Nanobody mutations against a Micrarchaeota DUF357 protein

A methionine, with its flexible, nonpolar side chain, sits amid the aromatic and charged residues of a helical surface on the target, a DUF357 domain-containing protein from a Micrarchaeota archaeon. The binder is a 119-residue nanobody (VHH). All structures and binding effects here are model predictions, and experiments might show something different.

Target sequence: MQKSRAEKSLKKLYSRIDDSKSLGHHSRYPDVFNLAMQYAGDAAYYFKKEDYFSSFGCSDYAYGLLDALLILEGKKGDFPE

Starting nanobody: QVQLQESGGGLVQSGGSLRLSCAASRNIIKGLTLGWYRQAPGNQRELVASIDRDGITNYVDSVKGRFTISRDIAENTVYLQMNSLNPEDTAVYYCKGSFEVRDWSNDYWGKGTQVTVSS

Here is the predicted structure of the unmutated complex.
Amino acid sequence: MQKSRAEKSLKKLYSRIDDSKSLGHHSRYPDVFNLAMQYAGDAAYYFKKEDYFSSFGCSDYAYGLLDALLILEGKKGDFPE
Amino acid sequence: QVQLQESGGGLVQSGGSLRLSCAASRNIIKGLTLGWYRQAPGNQRELVASIDRDGITNYVDSVKGRFTISRDIAENTVYLQMNSLNPEDTAVYYCKGSFEVRDWSNDYWGKGTQVTVSS
Repeated sequence: MQKSRAEKSLKKLYSRIDDSKSLGHHSRYPDVFNLAMQYAGDAAYYFKKEDYFSSFGCSDYAYGLLDALLILEGKKGDFPE
Repeated sequence: QVQLQESGGGLVQSGGSLRLSCAASRNIIKGLTLGWYRQAPGNQRELVASIDRDGITNYVDSVKGRFTISRDIAENTVYLQMNSLNPEDTAVYYCKGSFEVRDWSNDYWGKGTQVTVSS
């Protein structure tokens, strides 16, 4: 159960990373984007260590950071879940 | 933003020791693969030692047994202890932090610190 939620959260995060990169957020908002990528790295690390609770928390936070960039640019509706 | 700053370089006699330090501006080194690189004049920058986030170390053959990489996560610092120095170790030493997520990677480099080993 915890593994399945963590895995789903990681997949969603990876998709949102692709969305954010396609919009150039890594260049326009480097501090926020790099912070999200650091949490994405932690999420992958904790998932590999089978700490699914920590993995889920990290990936969900990183997703929220990137989602905020979409909101700031008025793009939220262009990139469904 | 992560900034890395080296210290501890200088002039030392052959056979001597130096300890290099690299401090990060943010408390994140536990999430990074950390490394020391060096560049002598006219040469490419080369890896000297690395430590991954699990604490697994690697060394180039020319420094094995003489150099030790370590880190202090609480102080947000990585170290290179250099013993039995010889003139071939003369170079600018750079600290590097890196991470990868899927196919994305990012590197952080320090500005370098000069190490000069006199005969």

Numbering runs sequentially along each chain and follows no antibody scheme. The methionine is target M37, and the nanobody's CDR3 covers it with F99, V101 and W104. In the same loop, R102 pairs with target D18 and Y108 hydrogen-bonds to target Q38, while CDR2 meets the area around target Y45. Each mutant is made from the current lead, initially the starting nanobody, and compared with it. Mutations always refer to the nanobody.

1. R53Q is predicted to diminish binding. In CDR2, R53 forms a salt bridge with target D42 and lies against target Y45. Glutamine is shorter and neutral, so it cannot supply that charge pair, a plausible reason for the decline. The mutant has no reliably modelled position on the target, and the starting nanobody remains the lead.

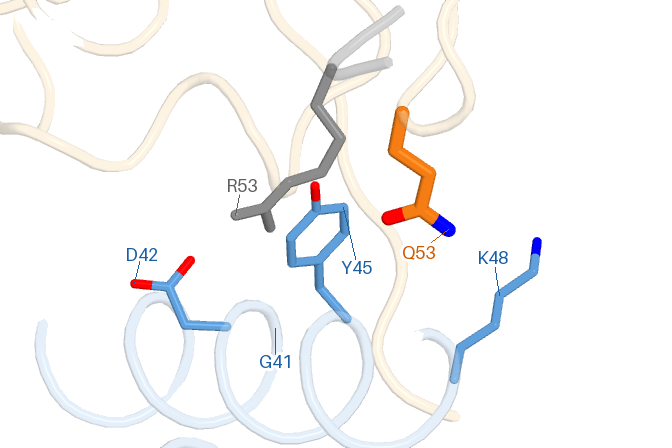
R53Q beside target G41, D42, Y45 and K48, with the old side chain in gray, the new one in orange and target residues in blue. In every panel, a dashed line is a polar contact in that particular model; the text goes by what most predictions agree on, which may be fewer bonds.

2. R53K+N106L ranks worse, and neither mutation is kept. Lysine preserves the charge facing target D42 but lacks arginine's flat guanidinium group, which suits both a carboxylate and an aromatic ring like target Y45. In CDR3, N106 only grazes target N34. The new contacts are uncertain, and either mutation could be responsible.

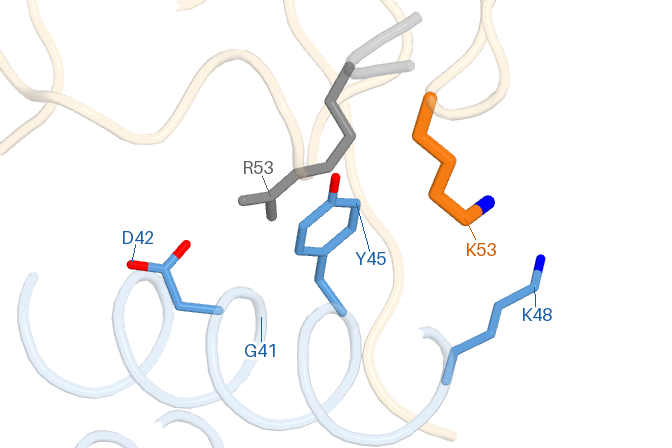
R53K with target G41, D42, Y45 and K48.

3. With D54R, computed binding goes down. D54 in CDR2 rests against target Y45, hydrogen-bonds to it and forms a salt bridge with target K49. Arginine would put a positive charge beside that lysine, probably turning attraction into repulsion, although the model offers no dependable pose to check. The lead keeps D54.

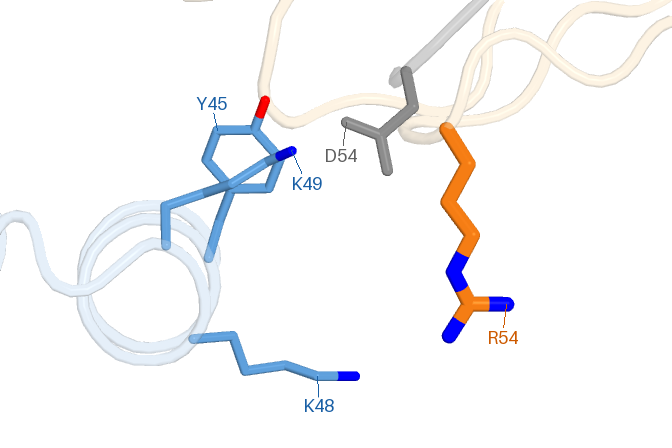
D54R near target Y45, K48 and K49.

4. I28W+R53I is disfavored by the calculation and is set aside. I28 in CDR1 makes only faint contact with target Q38, and tryptophan adds considerable bulk there. Isoleucine at 53 has no charge to offer target D42. The mutant cannot be placed with confidence, but the result agrees with the earlier replacements of R53.

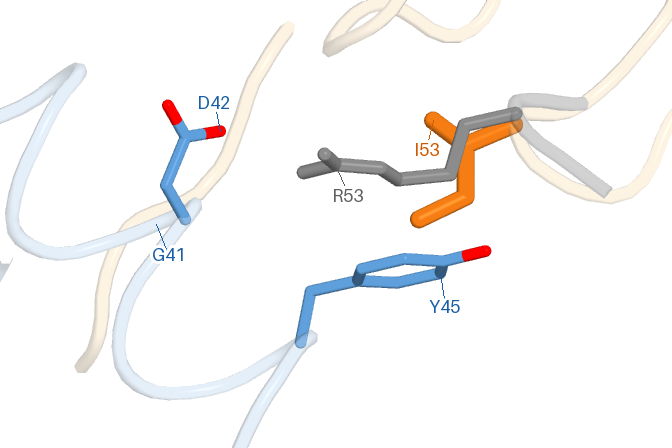
R53I laid onto the earlier design's pose, with target G41, D42 and Y45.

5. N106F is predicted to boost binding greatly. Where asparagine just brushes target N34, phenylalanine settles against target M37. An aromatic ring is a good partner for methionine, and covering more of this nonpolar side chain probably explains the gain. It comes even though R102 loses its hydrogen bond to the backbone of target Y14 and W104 loses contact with target H26. R102 also sheds a close approach to the like-charged target K21, which may help. This mutant becomes the current lead.

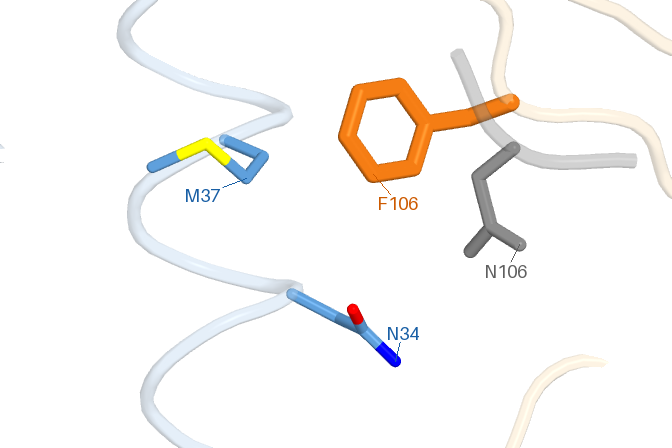
N106F with target N34 and M37.

6. R53K+F106W ranks far worse than the current lead, which stands. Lysine again replaces the arginine that serves target D42 and Y45, while tryptophan enlarges the ring against target M37. No trustworthy pose emerges. Since R53K also appears in mutant 2, the decline cannot be pinned on tryptophan being too large.

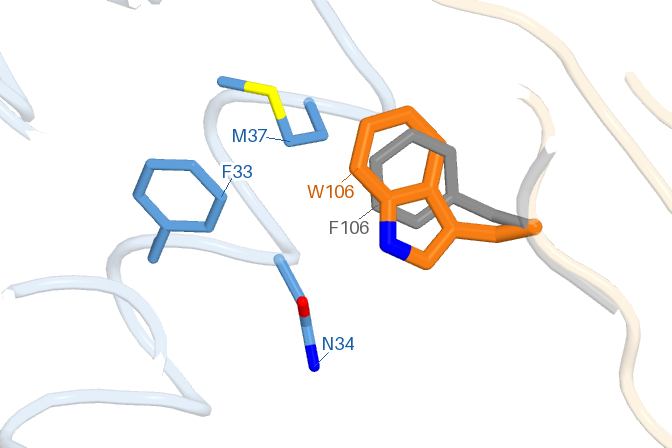
F106W superimposed on the earlier design's pose, with target F33, N34 and M37.

7. For K30V+R102V, predicted affinity is much lower, and the pair is dropped. K30 in CDR1 hardly reaches target Y46, whereas R102 in CDR3 lies along target Y14 and forms the salt bridge with target D18. Valine has neither arginine's reach nor its charge. That makes R102V the likelier cause, though the binding mode is unresolved and the mutations are not separated.

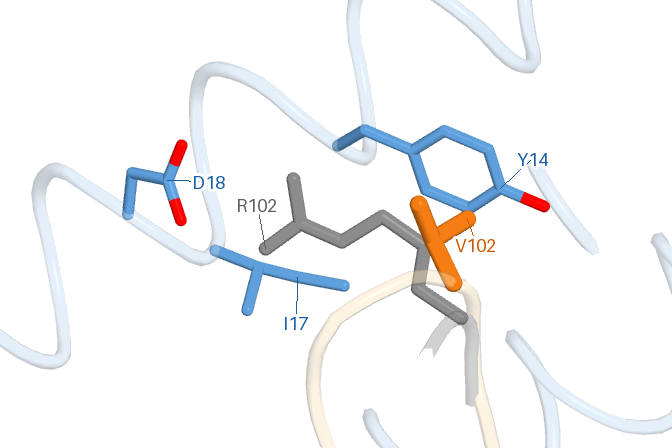
R102V beside target Y14, I17 and D18.

8. Computed binding goes down sharply with K30F+F99N, leaving the lead unchanged. F30 turns a marginal contact into packing against target Y45 and Y46. N99 hydrogen-bonds to the backbone of target M37 but gives up phenylalanine's packing against M37 and Q38. Elsewhere, D54 gains a salt bridge with target K48 but loses its hydrogen bond to Y45, R53 loses its salt bridge with target D42, and F106 comes off M37. The new contacts apparently cannot repay these losses.

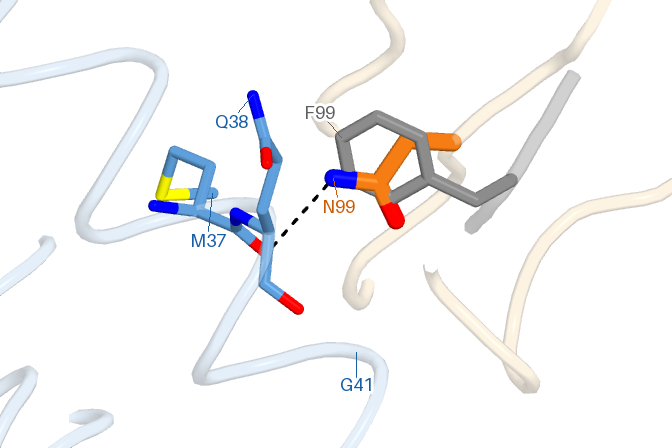
F99N with target M37, Q38 and G41.

9. G31Y is strongly disfavored by the calculation, so glycine stays. G31 in CDR1 makes slight contact with target D42, the partner of R53. A tyrosine could crowd that pair, or the loop may need a backbone shape that glycine adopts more easily. Without a credible pose, both explanations remain conjecture.

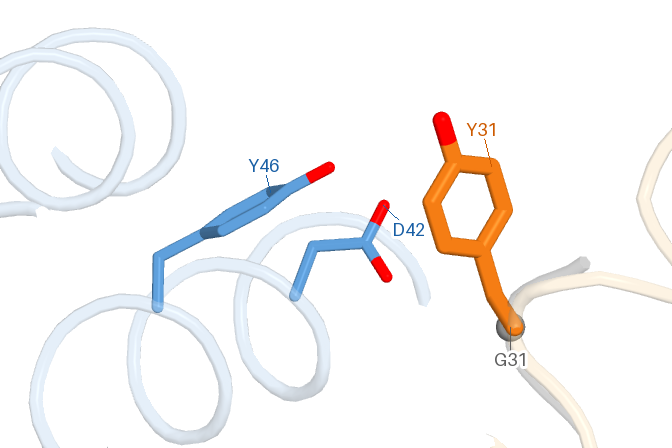
G31Y overlaid on the earlier design's pose, near target D42 and Y46.

10. I28V+F106N ranks much worse and is not adopted. V28 skims target Q38 just as isoleucine does, while N106 gives up target M37 and returns to a faint contact with target N34. V101 gains contact with target G41, R102 recovers its hydrogen bond to the backbone of target Y14, and D103 pairs with target K21. Read alongside mutant 5, this suggests that the ring at 106 is worth more than these additions.

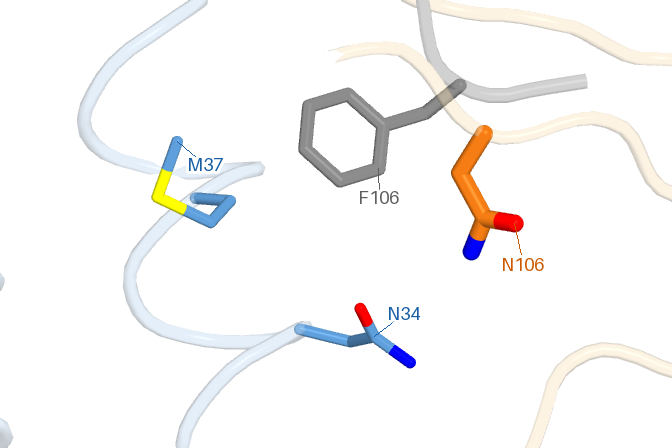
F106N next to target N34 and M37.

11. F99Y+R102S is predicted to diminish binding substantially, and the lead is retained. Y99 keeps the packing against target M37 and Q38. S102 still touches target Y14 but loses the salt bridge with target D18. Around them, V101 shifts from M37 to Y14, F106 replaces W104 against target F33, and R53 gains a hydrogen bond to the backbone of target G41. The missing salt bridge is a reasonable suspect, although tyrosine's added hydroxyl may also contribute.

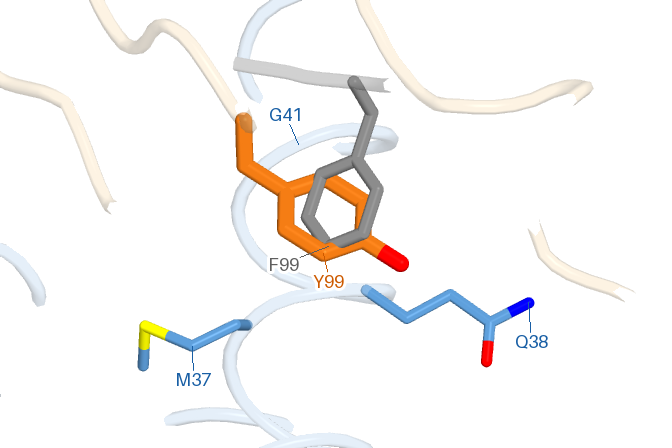
F99Y with target M37, Q38 and G41.

12. With N27L+F99W, predicted affinity is higher. N27 in CDR1 has no steady target contact, and leucine lightly touches target Q38. W99 keeps the packing against target M37 and Q38 and adds a hydrogen bond to the M37 backbone, for which its indole NH is a natural donor. It thus combines what phenylalanine and asparagine offer separately. R26 also gains a salt bridge with target D31, the I28 backbone hydrogen-bonds to Q38, and D54 gains packing against target Y45. Credit cannot be divided between the mutations, and both enter the current lead.

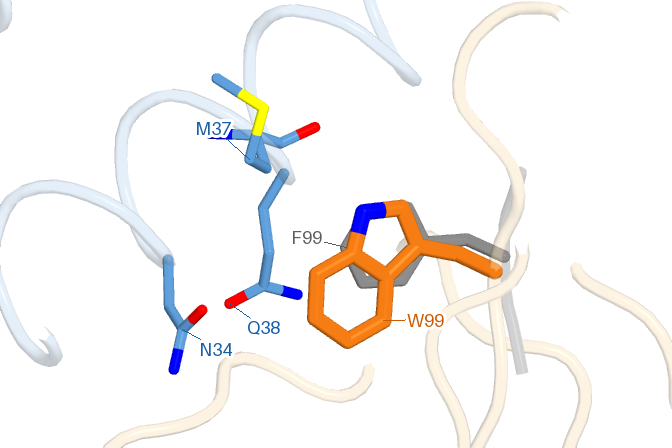
F99W with target N34, M37 and Q38.

13. I28L+F106P is heavily disfavored by the calculation and goes no further. I28 bonds to target Q38 through its backbone, which leucine could in principle also do. Proline removes the aromatic ring from target M37 and constrains the CDR3 backbone. That seems the more disruptive change, but the mutant's placement is too uncertain to confirm it.

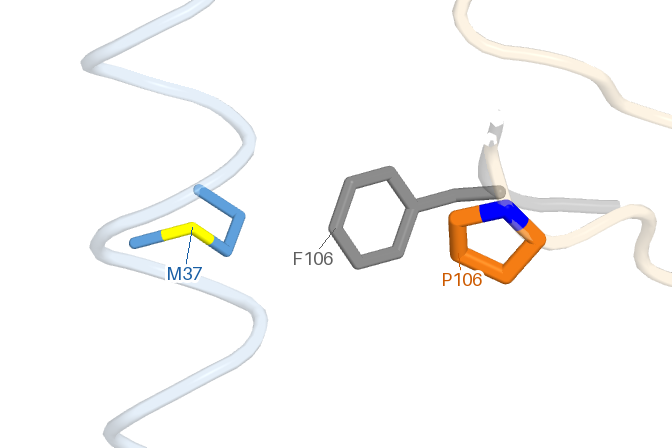
F106P laid onto the earlier design's pose, beside target M37.

14. For R102L+W104F, computed binding goes down steeply, and the lead stays as it is. Leucine cannot reproduce the salt bridge from R102 to target D18, even if it can cover target Y14. Phenylalanine shrinks the CDR3 side chain that now lies against target I17 and K21. The model settles on no convincing arrangement, and with R102 replaced, the result says little about F104 itself.

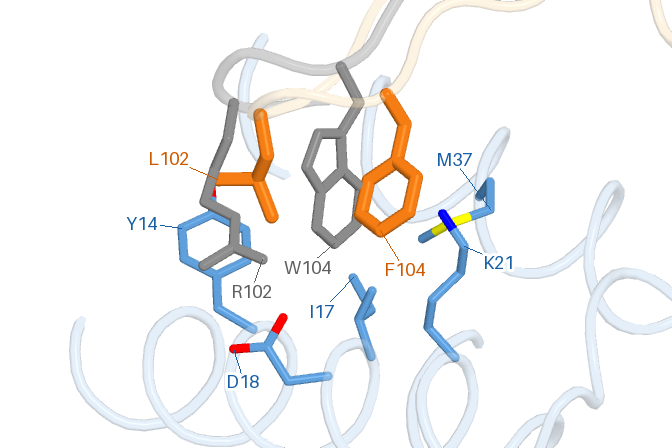
W104F and R102L with target Y14, I17, D18, K21 and M37.

15. V101T+F106I ranks far worse, so both are discarded. V101 nestles against target M37 and A40, and threonine puts a hydroxyl into that nonpolar spot. Isoleucine at 106 remains hydrophobic but offers M37 no flat ring. Either could weaken the packing around the methionine, though no reliable pose is available to tell.

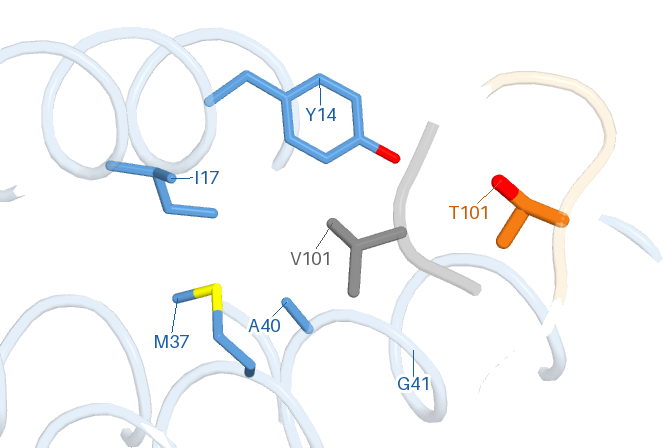
V101T superimposed on the earlier design's pose, with target Y14, I17, M37, A40 and G41.

16. I28S+W104M is predicted to boost binding. S28 preserves the backbone hydrogen bond to target Q38, and M104 rests against target I17 and K21 as tryptophan does. The gains appear nearby, where L27 now packs against Q38 and F106 reaches target H26. A smaller residue at 28 and a more flexible one at 104 may let these neighbors settle closer, but neither is tested alone. Both are carried into the current lead.

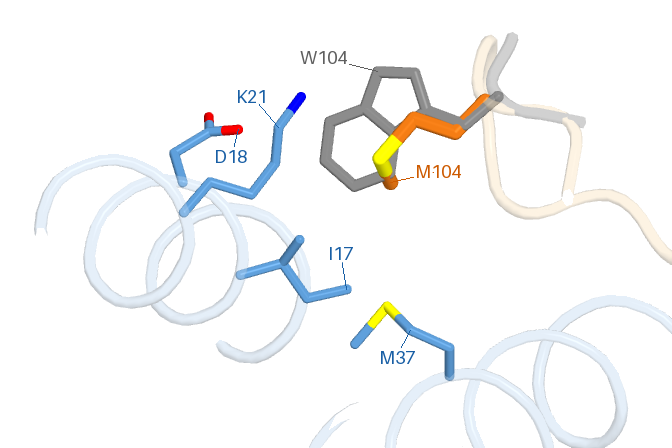
W104M beside target I17, D18, K21 and M37.

17. With L27Y+S28N, predicted affinity is far lower, and the lead is kept. Y27 lies against target L35 as well as Q38, but N28 loses the backbone hydrogen bond to Q38 and has no steady contact. The backbone of nanobody Q1 gains a hydrogen bond to target D31, while F106 leaves target H26. The larger side chains may shift CDR1 out of its favorable position.

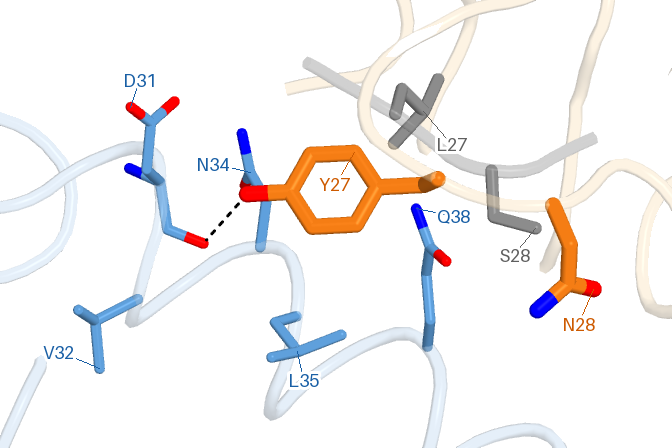
L27Y and S28N with target D31, V32, N34, L35 and Q38.

18. R26S+R102V is strongly disfavored by the calculation and is not taken forward. It removes two salt-bridging arginines, R26 in CDR1 opposite target D31 and R102 in CDR3 opposite target D18, the latter also covering target Y14. Short, neutral side chains cannot replace those charge pairs. This probably explains the decline, although the mutant's own contacts remain undetermined.

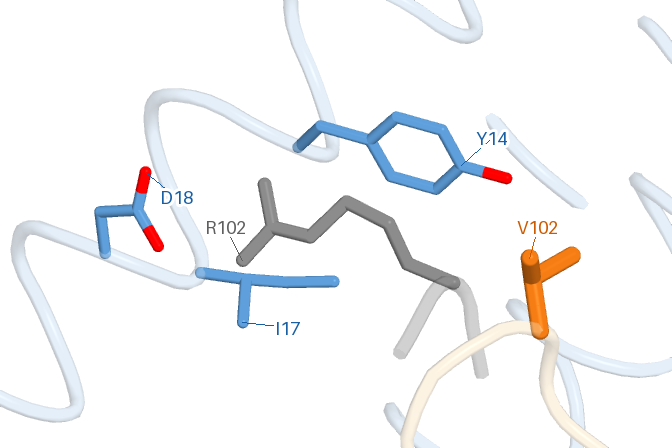
R102V overlaid on the earlier design's pose, with target Y14, I17 and D18.

The best design overall is mutant 16, which carries N27L+I28S+F99W+W104M+N106F. It ranks far better than the starting nanobody, and its interface is predicted with confidence.

Final nanobody: QVQLQESGGGLVQSGGSLRLSCAASRLSIKGLTLGWYRQAPGNQRELVASIDRDGITNYVDSVKGRFTISRDIAENTVYLQMNSLNPEDTAVYYCKGSWEVRDMSFDYWGKGTQVTVSS

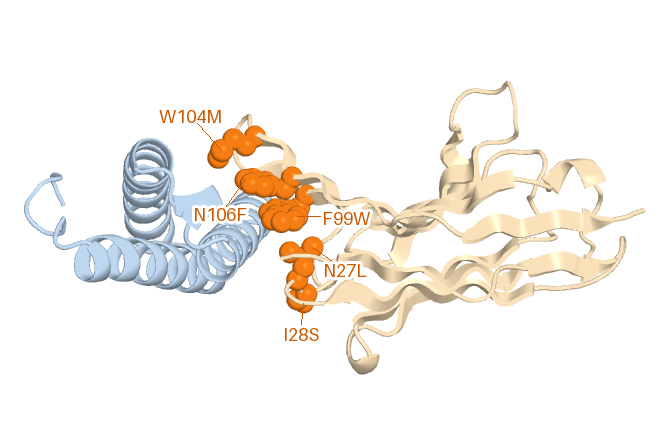
The whole final complex, with the target in pale blue, the nanobody in pale orange and side chains that differ from the start as orange spheres.

The predictions favor a nonpolar CDR3 cluster around target M37. The clearest case is phenylalanine at 106, which brings a large computed gain on its own and finally contacts target H26, F33 and M37. The favored cluster also has tryptophan at 99, supplying both packing and a hydrogen bond to the M37 backbone, valine at 101 against M37 and A40, and methionine at 104 against target I17 and K21. Beside it, Y108 hydrogen-bonds to target N34. In CDR1, leucine at 27 and a small serine at 28 engage target Q38 through side chain and backbone, respectively. Apart from F106, these choices are supported only in combination.

Around this center, the predictions favor arginines facing the target's aspartates: R53 with D42, R102 with D18 and, on thinner evidence, R26 with D31. Every mutant replacing R53 or R102 ranks worse, though only R53 is changed in isolation. They also favor keeping aspartate at 54 beside target Y45 and glycine at 31. The changes they argue against are a positive charge at 54, a bulky ring at 31, loss of the phenylalanine at 106, and new peripheral contacts that come at the expense of the M37 packing or the arginine salt bridges.